# Sequence changes in a minibinder for an OmpA family protein

The target is an OmpA family protein from Alphaproteobacteria, possibly a single domain of it.

Target sequence: MRVGFDSGSAKLGPQASQQLKRIAEGMSKDEQLRLQLLAYAGGTSETASQARRLSLSRALAARSYLIGEGVRSTRIDVRALGNKSEGGPPDRIDIIITKR

The starting binder, a 67-residue minibinder: SNEEDEELRLSARAKKVAFRLLDIIEKTRNKEDLRRILEILKRYENNPRIAFPIRFLIDHVKEKLSQ

In silico complex, binder last:
Amino acid sequence: MRVGFDSGSAKLGPQASQQLKRIAEGMSKDEQLRLQLLAYAGGTSETASQARRLSLSRALAARSYLIGEGVRSTRIDVRALGNKSEGGPPDRIDIIITKR
Amino acid sequence: SNEEDEELRLSARAKKVAFRLLDIIEKTRNKEDLRRILEILKRYENNPRIAFPIRFLIDHVKEKLSQ
Repeated sequence: MRVGFDSGSAKLGPQASQQLKRIAEGMSKDEQLRLQLLAYAGGTSETASQARRLSLSRALAARSYLIGEGVRSTRIDVRALGNKSEGGPPDRIDIIITKR
Repeated sequence: SNEEDEELRLSARAKKVAFRLLDIIEKTRNKEDLRRILEILKRYENNPRIAFPIRFLIDHVKEKLSQ
């Protein structure tokens, strides 16, 4: 599942927030679920530092939103991967739901 | 509620610290200094309250040392 961002922004738009809220609701129904968030940002090798910072901000924003929706932080694993996406929209978070 | 609010406050502080440390790491050119930073960061990598920012910073220091 993918959550998109506007270029250069770490702000959660209405659609991104709704997606995260639906995930949080699902998490509340099954305590064995865990989340992995893989955050990316667009950029080139020359702007890798900016992409790293932006992807970190995105990861933290999504994590904070989920905590605020009642997901315990120990159930959320996040990674900030900068400009290292391998296809698809570069300004995104990939959400992987797993069972413990 | 009060537990969620406290965790969110701690996350905000951890975020500010993480970005300040990232600035320091990015401006550090001396590999000996980078190794010292890595050693300090590794002391905290298993602390569940801050593990994510610390592991992110560790990965960045290791990448910079490999350049």

The site lies along a target helix bearing Arg52, Arg53, Leu56, Leu60, Arg63 and Ile67, beside a strand carrying Val78 and Ala80. The binder met it with its first and third helices. All structures and outcomes here were computed, not measured. Each variant was made from, and compared with, the best design so far.

## Ser11Trp/Leu22Gln/Glu26Leu

In the binder's first helix, Ser11 hydrogen-bonded to target Arg63, Leu22 lay against Arg53, and Glu26 bonded to Ser49, Arg52 and Arg53. Replacing all three left the modelled interface about as good as before. The binder sat differently, however, with Trp11 against target Arg52 and Leu56, Gln22 at Leu60 and Arg63, and Leu26 on Ile67. The starting design was retained.

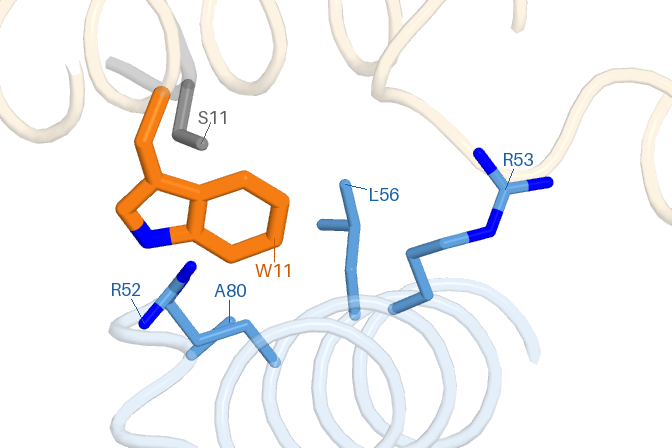
Ser11Trp near target Arg52, Arg53, Leu56 and Ala80, with the old binder laid onto the new pose; close-ups show old side chains in gray, new ones in orange and target residues in blue. Here and below, any dashes link polar atoms that lie close in one sampled model; some don't hold up in repeat predictions, and the text doesn't count them.

## Lys15Arg/Glu63Ser

Binder Lys15 rested on target Leu60, while Glu63, in the third helix, formed salt bridges with Arg52 and Lys84. The modelled interface deteriorated, and the binder could not be placed reliably. Serine cannot form those bridges, a possible cause, though Arg15 may have contributed.

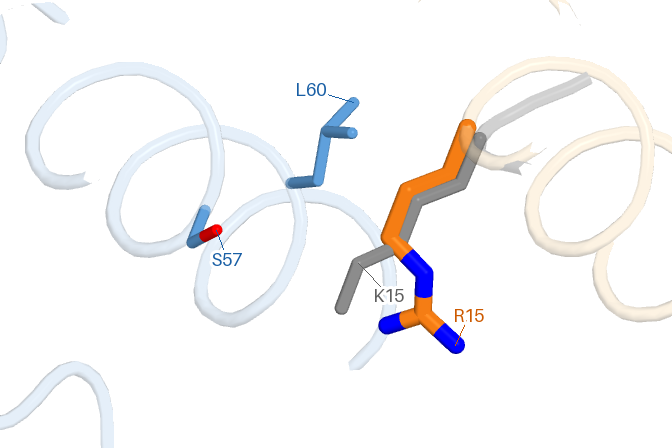
Lys15Arg beside target Ser57 and Leu60.

## Glu3Gly/Leu22Asn/Glu26Arg

Binder Glu3 had no consistent partner, whereas Leu22 and Glu26 both met target Arg53. This variant brought a sharp deterioration in the modelled interface, with no dependable binding position. Arg26 would bring positive charge toward the target's arginines, and glycine and asparagine may both destabilize the helix.

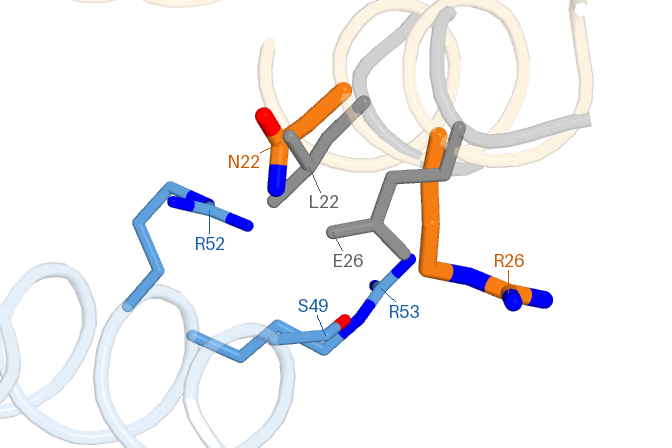
Glu26Arg and Leu22Asn near target Ser49, Arg52 and Arg53, with the variant laid onto the earlier pose.

## Leu8Ile

Leu8, early in the first helix, touched target Ser64 and Ile67. The modelled interface held level, and the replacement was not kept. Isoleucine reached the same partners, suggesting that either hydrophobic shape suits this spot.

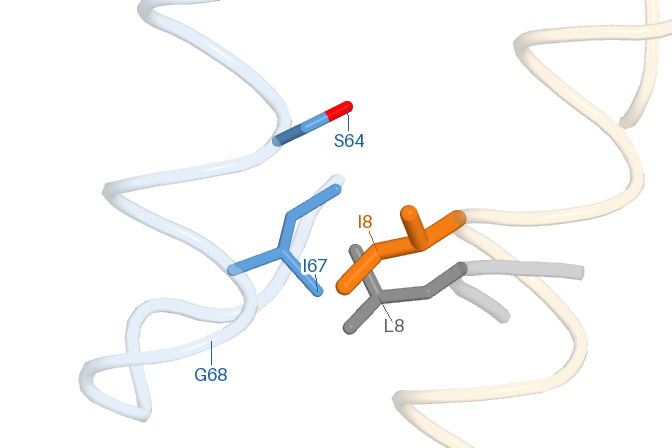
Leu8Ile beside target Ser64, Ile67 and Gly68.

## Phe56Trp

Phe56, in the binder's third helix, nestled against target Arg52, Leu56 and Ala80. With tryptophan there, the modelled interface improved, making this the best design so far. Trp56 kept those partners, and binder Glu7 gained a salt bridge to target Arg63. The larger ring probably covers the nonpolar patch more fully.

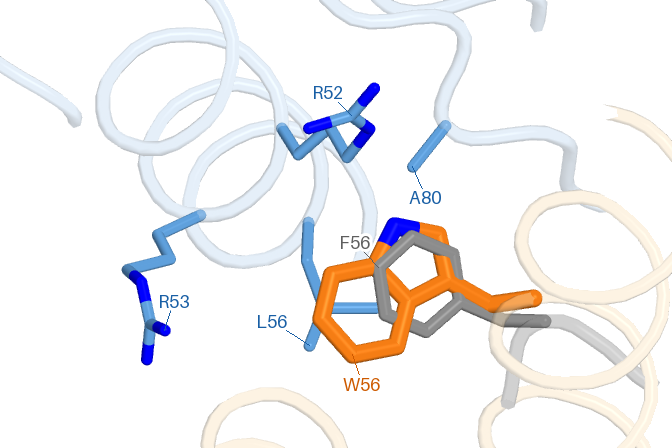
Phe56Trp among target Arg52, Arg53, Leu56 and Ala80.

## Glu4Tyr/Glu26Asp/Glu63Asp

Binder Glu4 touched target Ile67, and Glu26 and Glu63 both paired with Arg52, among other partners. Together, the replacements made the modelled interface deteriorate. Tyr4 added contact with target Gly68 and Asp63 kept its bridges, but Asp26 no longer reached Arg52. The shorter acid may have mattered, though its effect was not isolated.

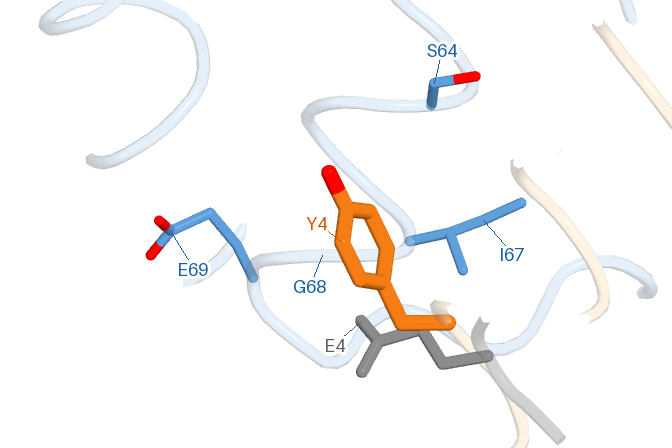
Glu4Tyr near target Ser64, Ile67, Gly68 and Glu69.

## Glu7Met/Asp59Phe/Glu63Gly

These binder acids all formed salt bridges: Glu7 to target Arg63, Asp59 to Arg79, and Glu63 to Arg52 and Lys84. The modelled interface deteriorated badly, leaving the binder's placement uncertain. Removing so much negative charge opposite a basic surface is a plausible explanation.

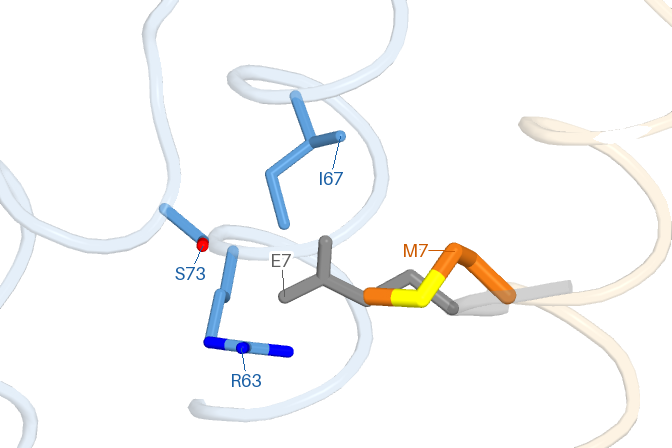
Glu7Met beside target Arg63, Ile67 and Ser73.

## Ser11Leu/Glu26Gln/Trp56Ile

Binder Ser11 now only grazed target Leu60 and Arg63, Glu26 paired with Arg52 and Arg53, and Trp56 covered Arg52, Leu56 and Ala80. A steep deterioration of the modelled interface followed, and no trustworthy arrangement emerged. Losing the broad ring, the charge, or both could account for it.

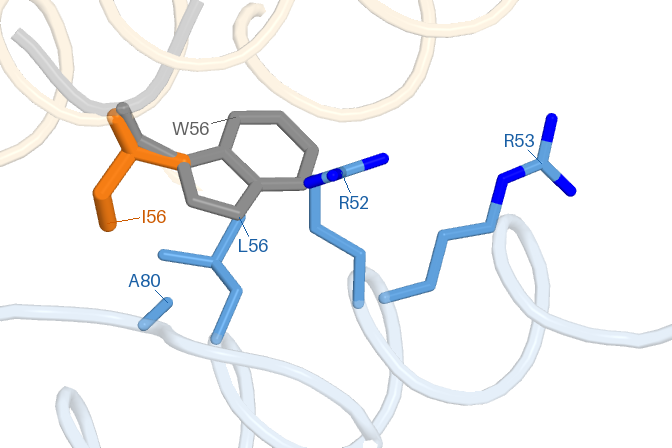
Trp56Ile among target Arg52, Arg53, Leu56 and Ala80.

## Glu4Lys/Glu63Arg

Both replacements reversed a charge, at binder Glu4 beside target Ile67 and at Glu63 opposite Arg52 and Lys84. The modelled interface deteriorated. Lys4 still touched Ile67, but Arg63 of the binder now sat close to two positive residues, so repulsion is the likely cause.

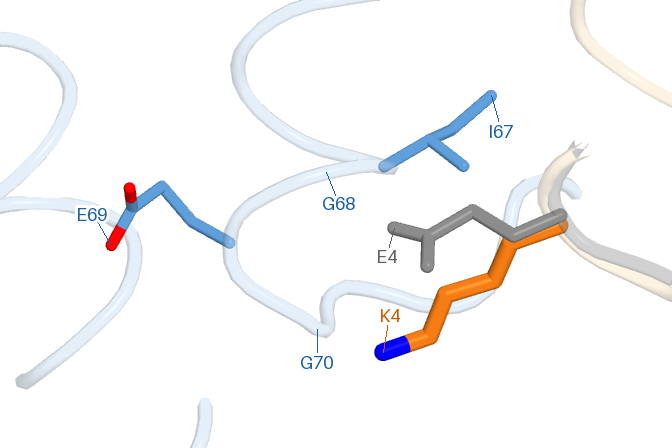
Glu4Lys near target Ile67, Gly68, Glu69 and Gly70.

## Ala18Leu/Phe52Lys

Binder Ala18 brushed target Leu56, while Phe52 lay between the target's helix and strand, touching Leu56, Ala59, Leu60, Val78, Arg79 and Ala80. Here the modelled interface deteriorated severely, and the binder's position became unreliable. Lysine probably suits that largely nonpolar hollow poorly, and Leu18 may have added crowding.

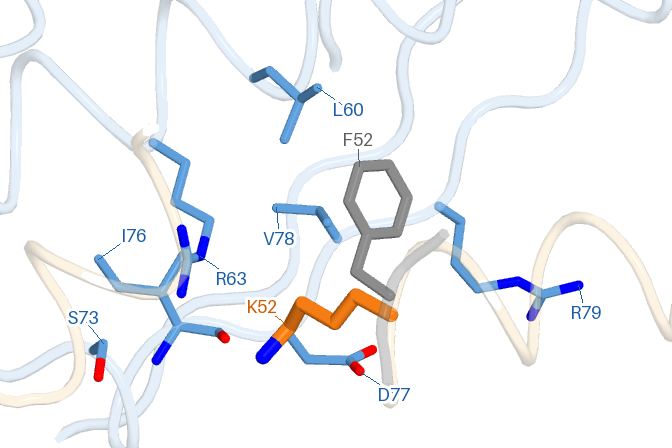
Phe52Lys near target Leu60, Arg63, Ser73 and Ile76 through Arg79, with the variant laid onto the earlier pose.

## Glu7Tyr/Arg55Tyr

Binder Glu7 engaged target Arg63, Ile67 and Ser73, and Arg55 formed a salt bridge with Asp77. With two tyrosines, the modelled interface deteriorated. Tyr7 kept the same neighbours and hydrogen-bonded to Arg63, but Tyr55 merely skimmed Arg79. The rings apparently did not make up for the lost charge pairs.

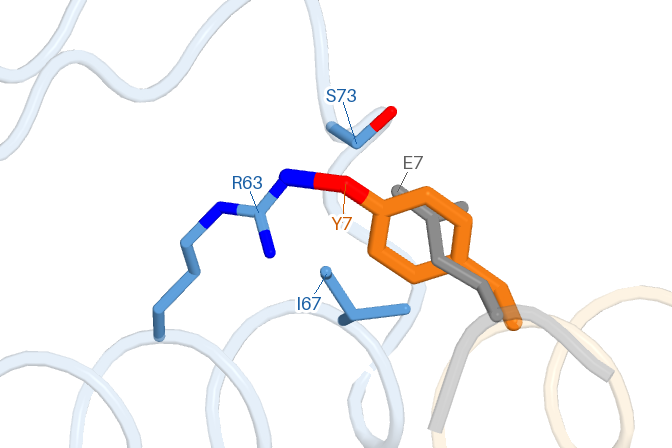
Glu7Tyr beside target Arg63, Ile67 and Ser73.

## Arg29Glu/Phe52Trp

Arg29 sat in a binder loop with no regular target contact, and Phe52 occupied the hollow between helix and strand. This pair improved the modelled interface and was carried forward. Trp52 touched fewer partners, namely target Leu56, Leu60 and Val78, and Glu29 made no lasting contact, so the contacts do not explain the gain. A larger ring or a more negative binder might have helped.

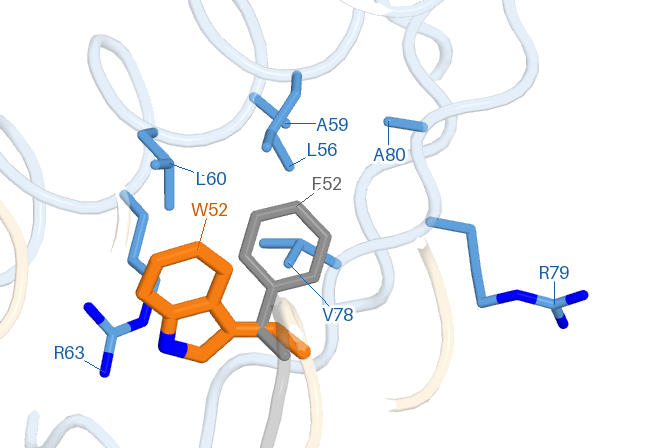
Phe52Trp among target Leu56, Ala59, Leu60, Arg63, Val78, Arg79 and Ala80.

## Glu26Gln/Trp56Ile/Glu63Asp

Binder Glu26 and Glu63 still held their salt bridges, and Trp56 now also touched target Arg53 and hydrogen-bonded to the Arg52 backbone. The modelled interface deteriorated greatly. Asp63 kept its bridges, but Gln26 touched only Ser49, and Ile56 only Leu56 and Ala80. Both had let go of the target's Arg52 and Arg53, which probably explains the loss.

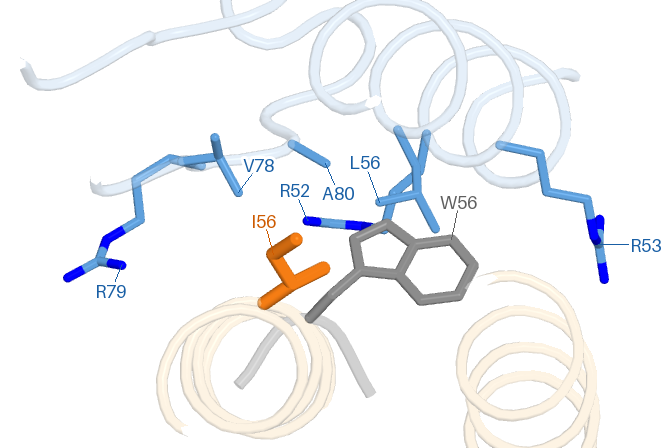
Trp56Ile near target Arg52, Arg53, Leu56, Val78, Arg79 and Ala80.

## Glu4Pro/Leu22Gln/Arg49Tyr

Binder Glu4 touched target Ile67, Leu22 leaned on Arg52 and Arg53, and Arg49, in a loop, had no stable partner. The modelled interface was essentially unchanged, so nothing was adopted. Pro4 kept only faint contact, Tyr49 stayed unengaged, and Gln22 hydrogen-bonded to target Ser49, perhaps offsetting the lost packing.

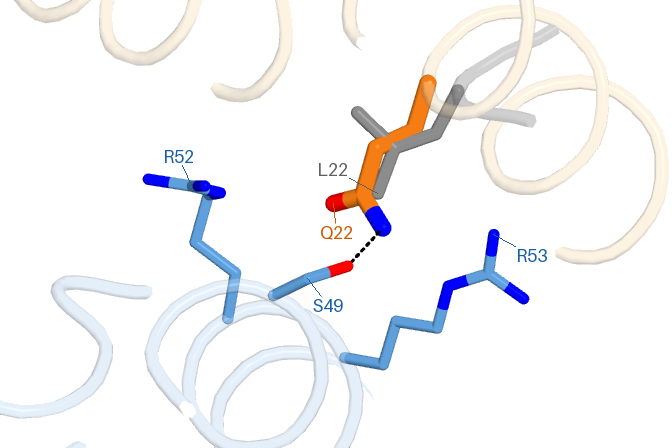
Leu22Gln beside target Ser49, Arg52 and Arg53.

## Leu8Ile/Lys15Val/Leu22Gln

Along the first helix, Leu8 touched target Ser64 and Ile67, Lys15 hydrogen-bonded to Ser57 and lay over Leu60, and Leu22 met Arg52 and Arg53. The modelled interface improved dramatically, giving a new best design so far.

Ile8 kept its partners, Gln22 made only light contact, and Val15 settled against target Leu56 and Leu60. Valine is the likeliest contributor, since it matches those leucines and removes a positive charge, and the other replacements had appeared in variants that made no difference. It was never tested alone, however.

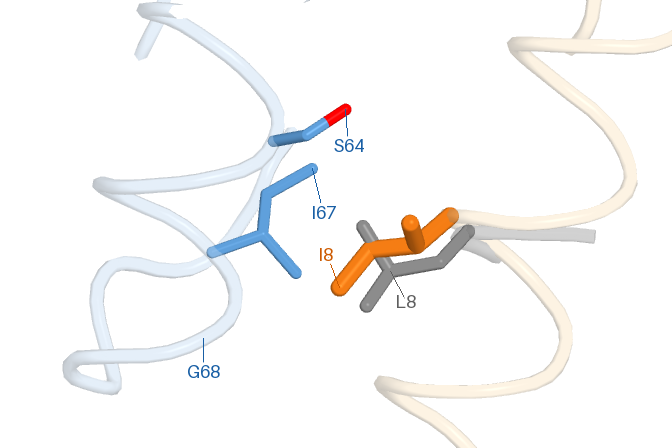
Leu8Ile beside target Ser64, Ile67 and Gly68.

## Glu7Leu/Ala12Lys/Val61Ala

Binder Glu7 contacted target Arg63, Ile67 and Ser73, Ala12 just reached Leu60, and Val61 had no persistent partner. The modelled interface improved, and all three replacements were kept. Leu7 rested on target Ile67, Lys12 lay against Leu60, and Ala61 stayed clear. Extra nonpolar contact may have outweighed the salt bridges lost at binder positions 7 and 55, but no single replacement can be credited.

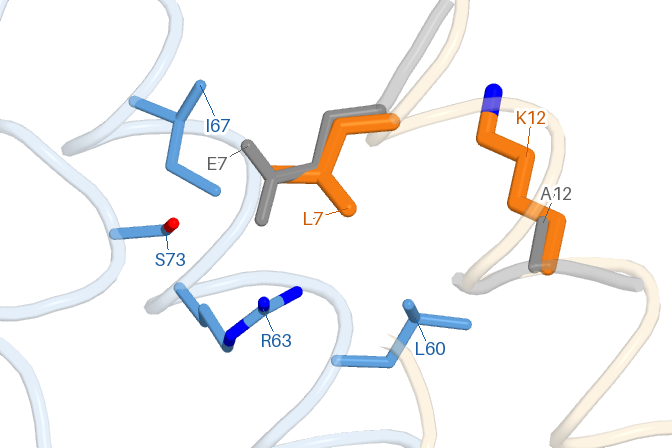
Glu7Leu and Ala12Lys near target Leu60, Arg63, Ile67 and Ser73.

## What this target wants from a binder

The best design overall carried Glu7Leu/Leu8Ile/Ala12Lys/Lys15Val/Leu22Gln/Arg29Glu/Phe52Trp/Phe56Trp/Val61Ala. Its modelled interface was confidently predicted and greatly improved over the start.

Final sequence: SNEEDELIRLSKRAVKVAFRLQDIIEKTENKEDLRRILEILKRYENNPRIAWPIRWLIDHAKEKLSQ

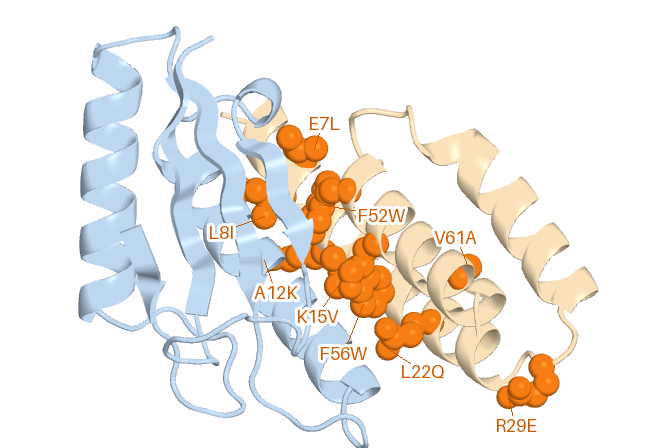
The final complex, with the target pale blue, the binder pale orange and side chains that differ from the start as orange spheres.

The predictions favor large aromatics at binder positions 52 and 56, covering target Leu56, Leu60, Val78 and Ala80. Trp56 has the cleanest support, having improved the modelled interface by itself. On the first helix, they favor nonpolar side chains: leucine at 7 and leucine or isoleucine at 8 against target Ile67, and valine at 15 against its leucines. Binder Phe19, never varied, also covered target Arg53 and Leu56.

Around that core, the predictions favor acids facing the target's basic end. In the final model, binder Asp23 paired with target Arg53 and Glu63 with Lys84, while Gln22 and Glu26 hydrogen-bonded to Ser49. They argue against positive charge at binder positions 26, 52 or 63, removing the acid at 63, and shrinking 56 to isoleucine, although each of these was tried only alongside other replacements.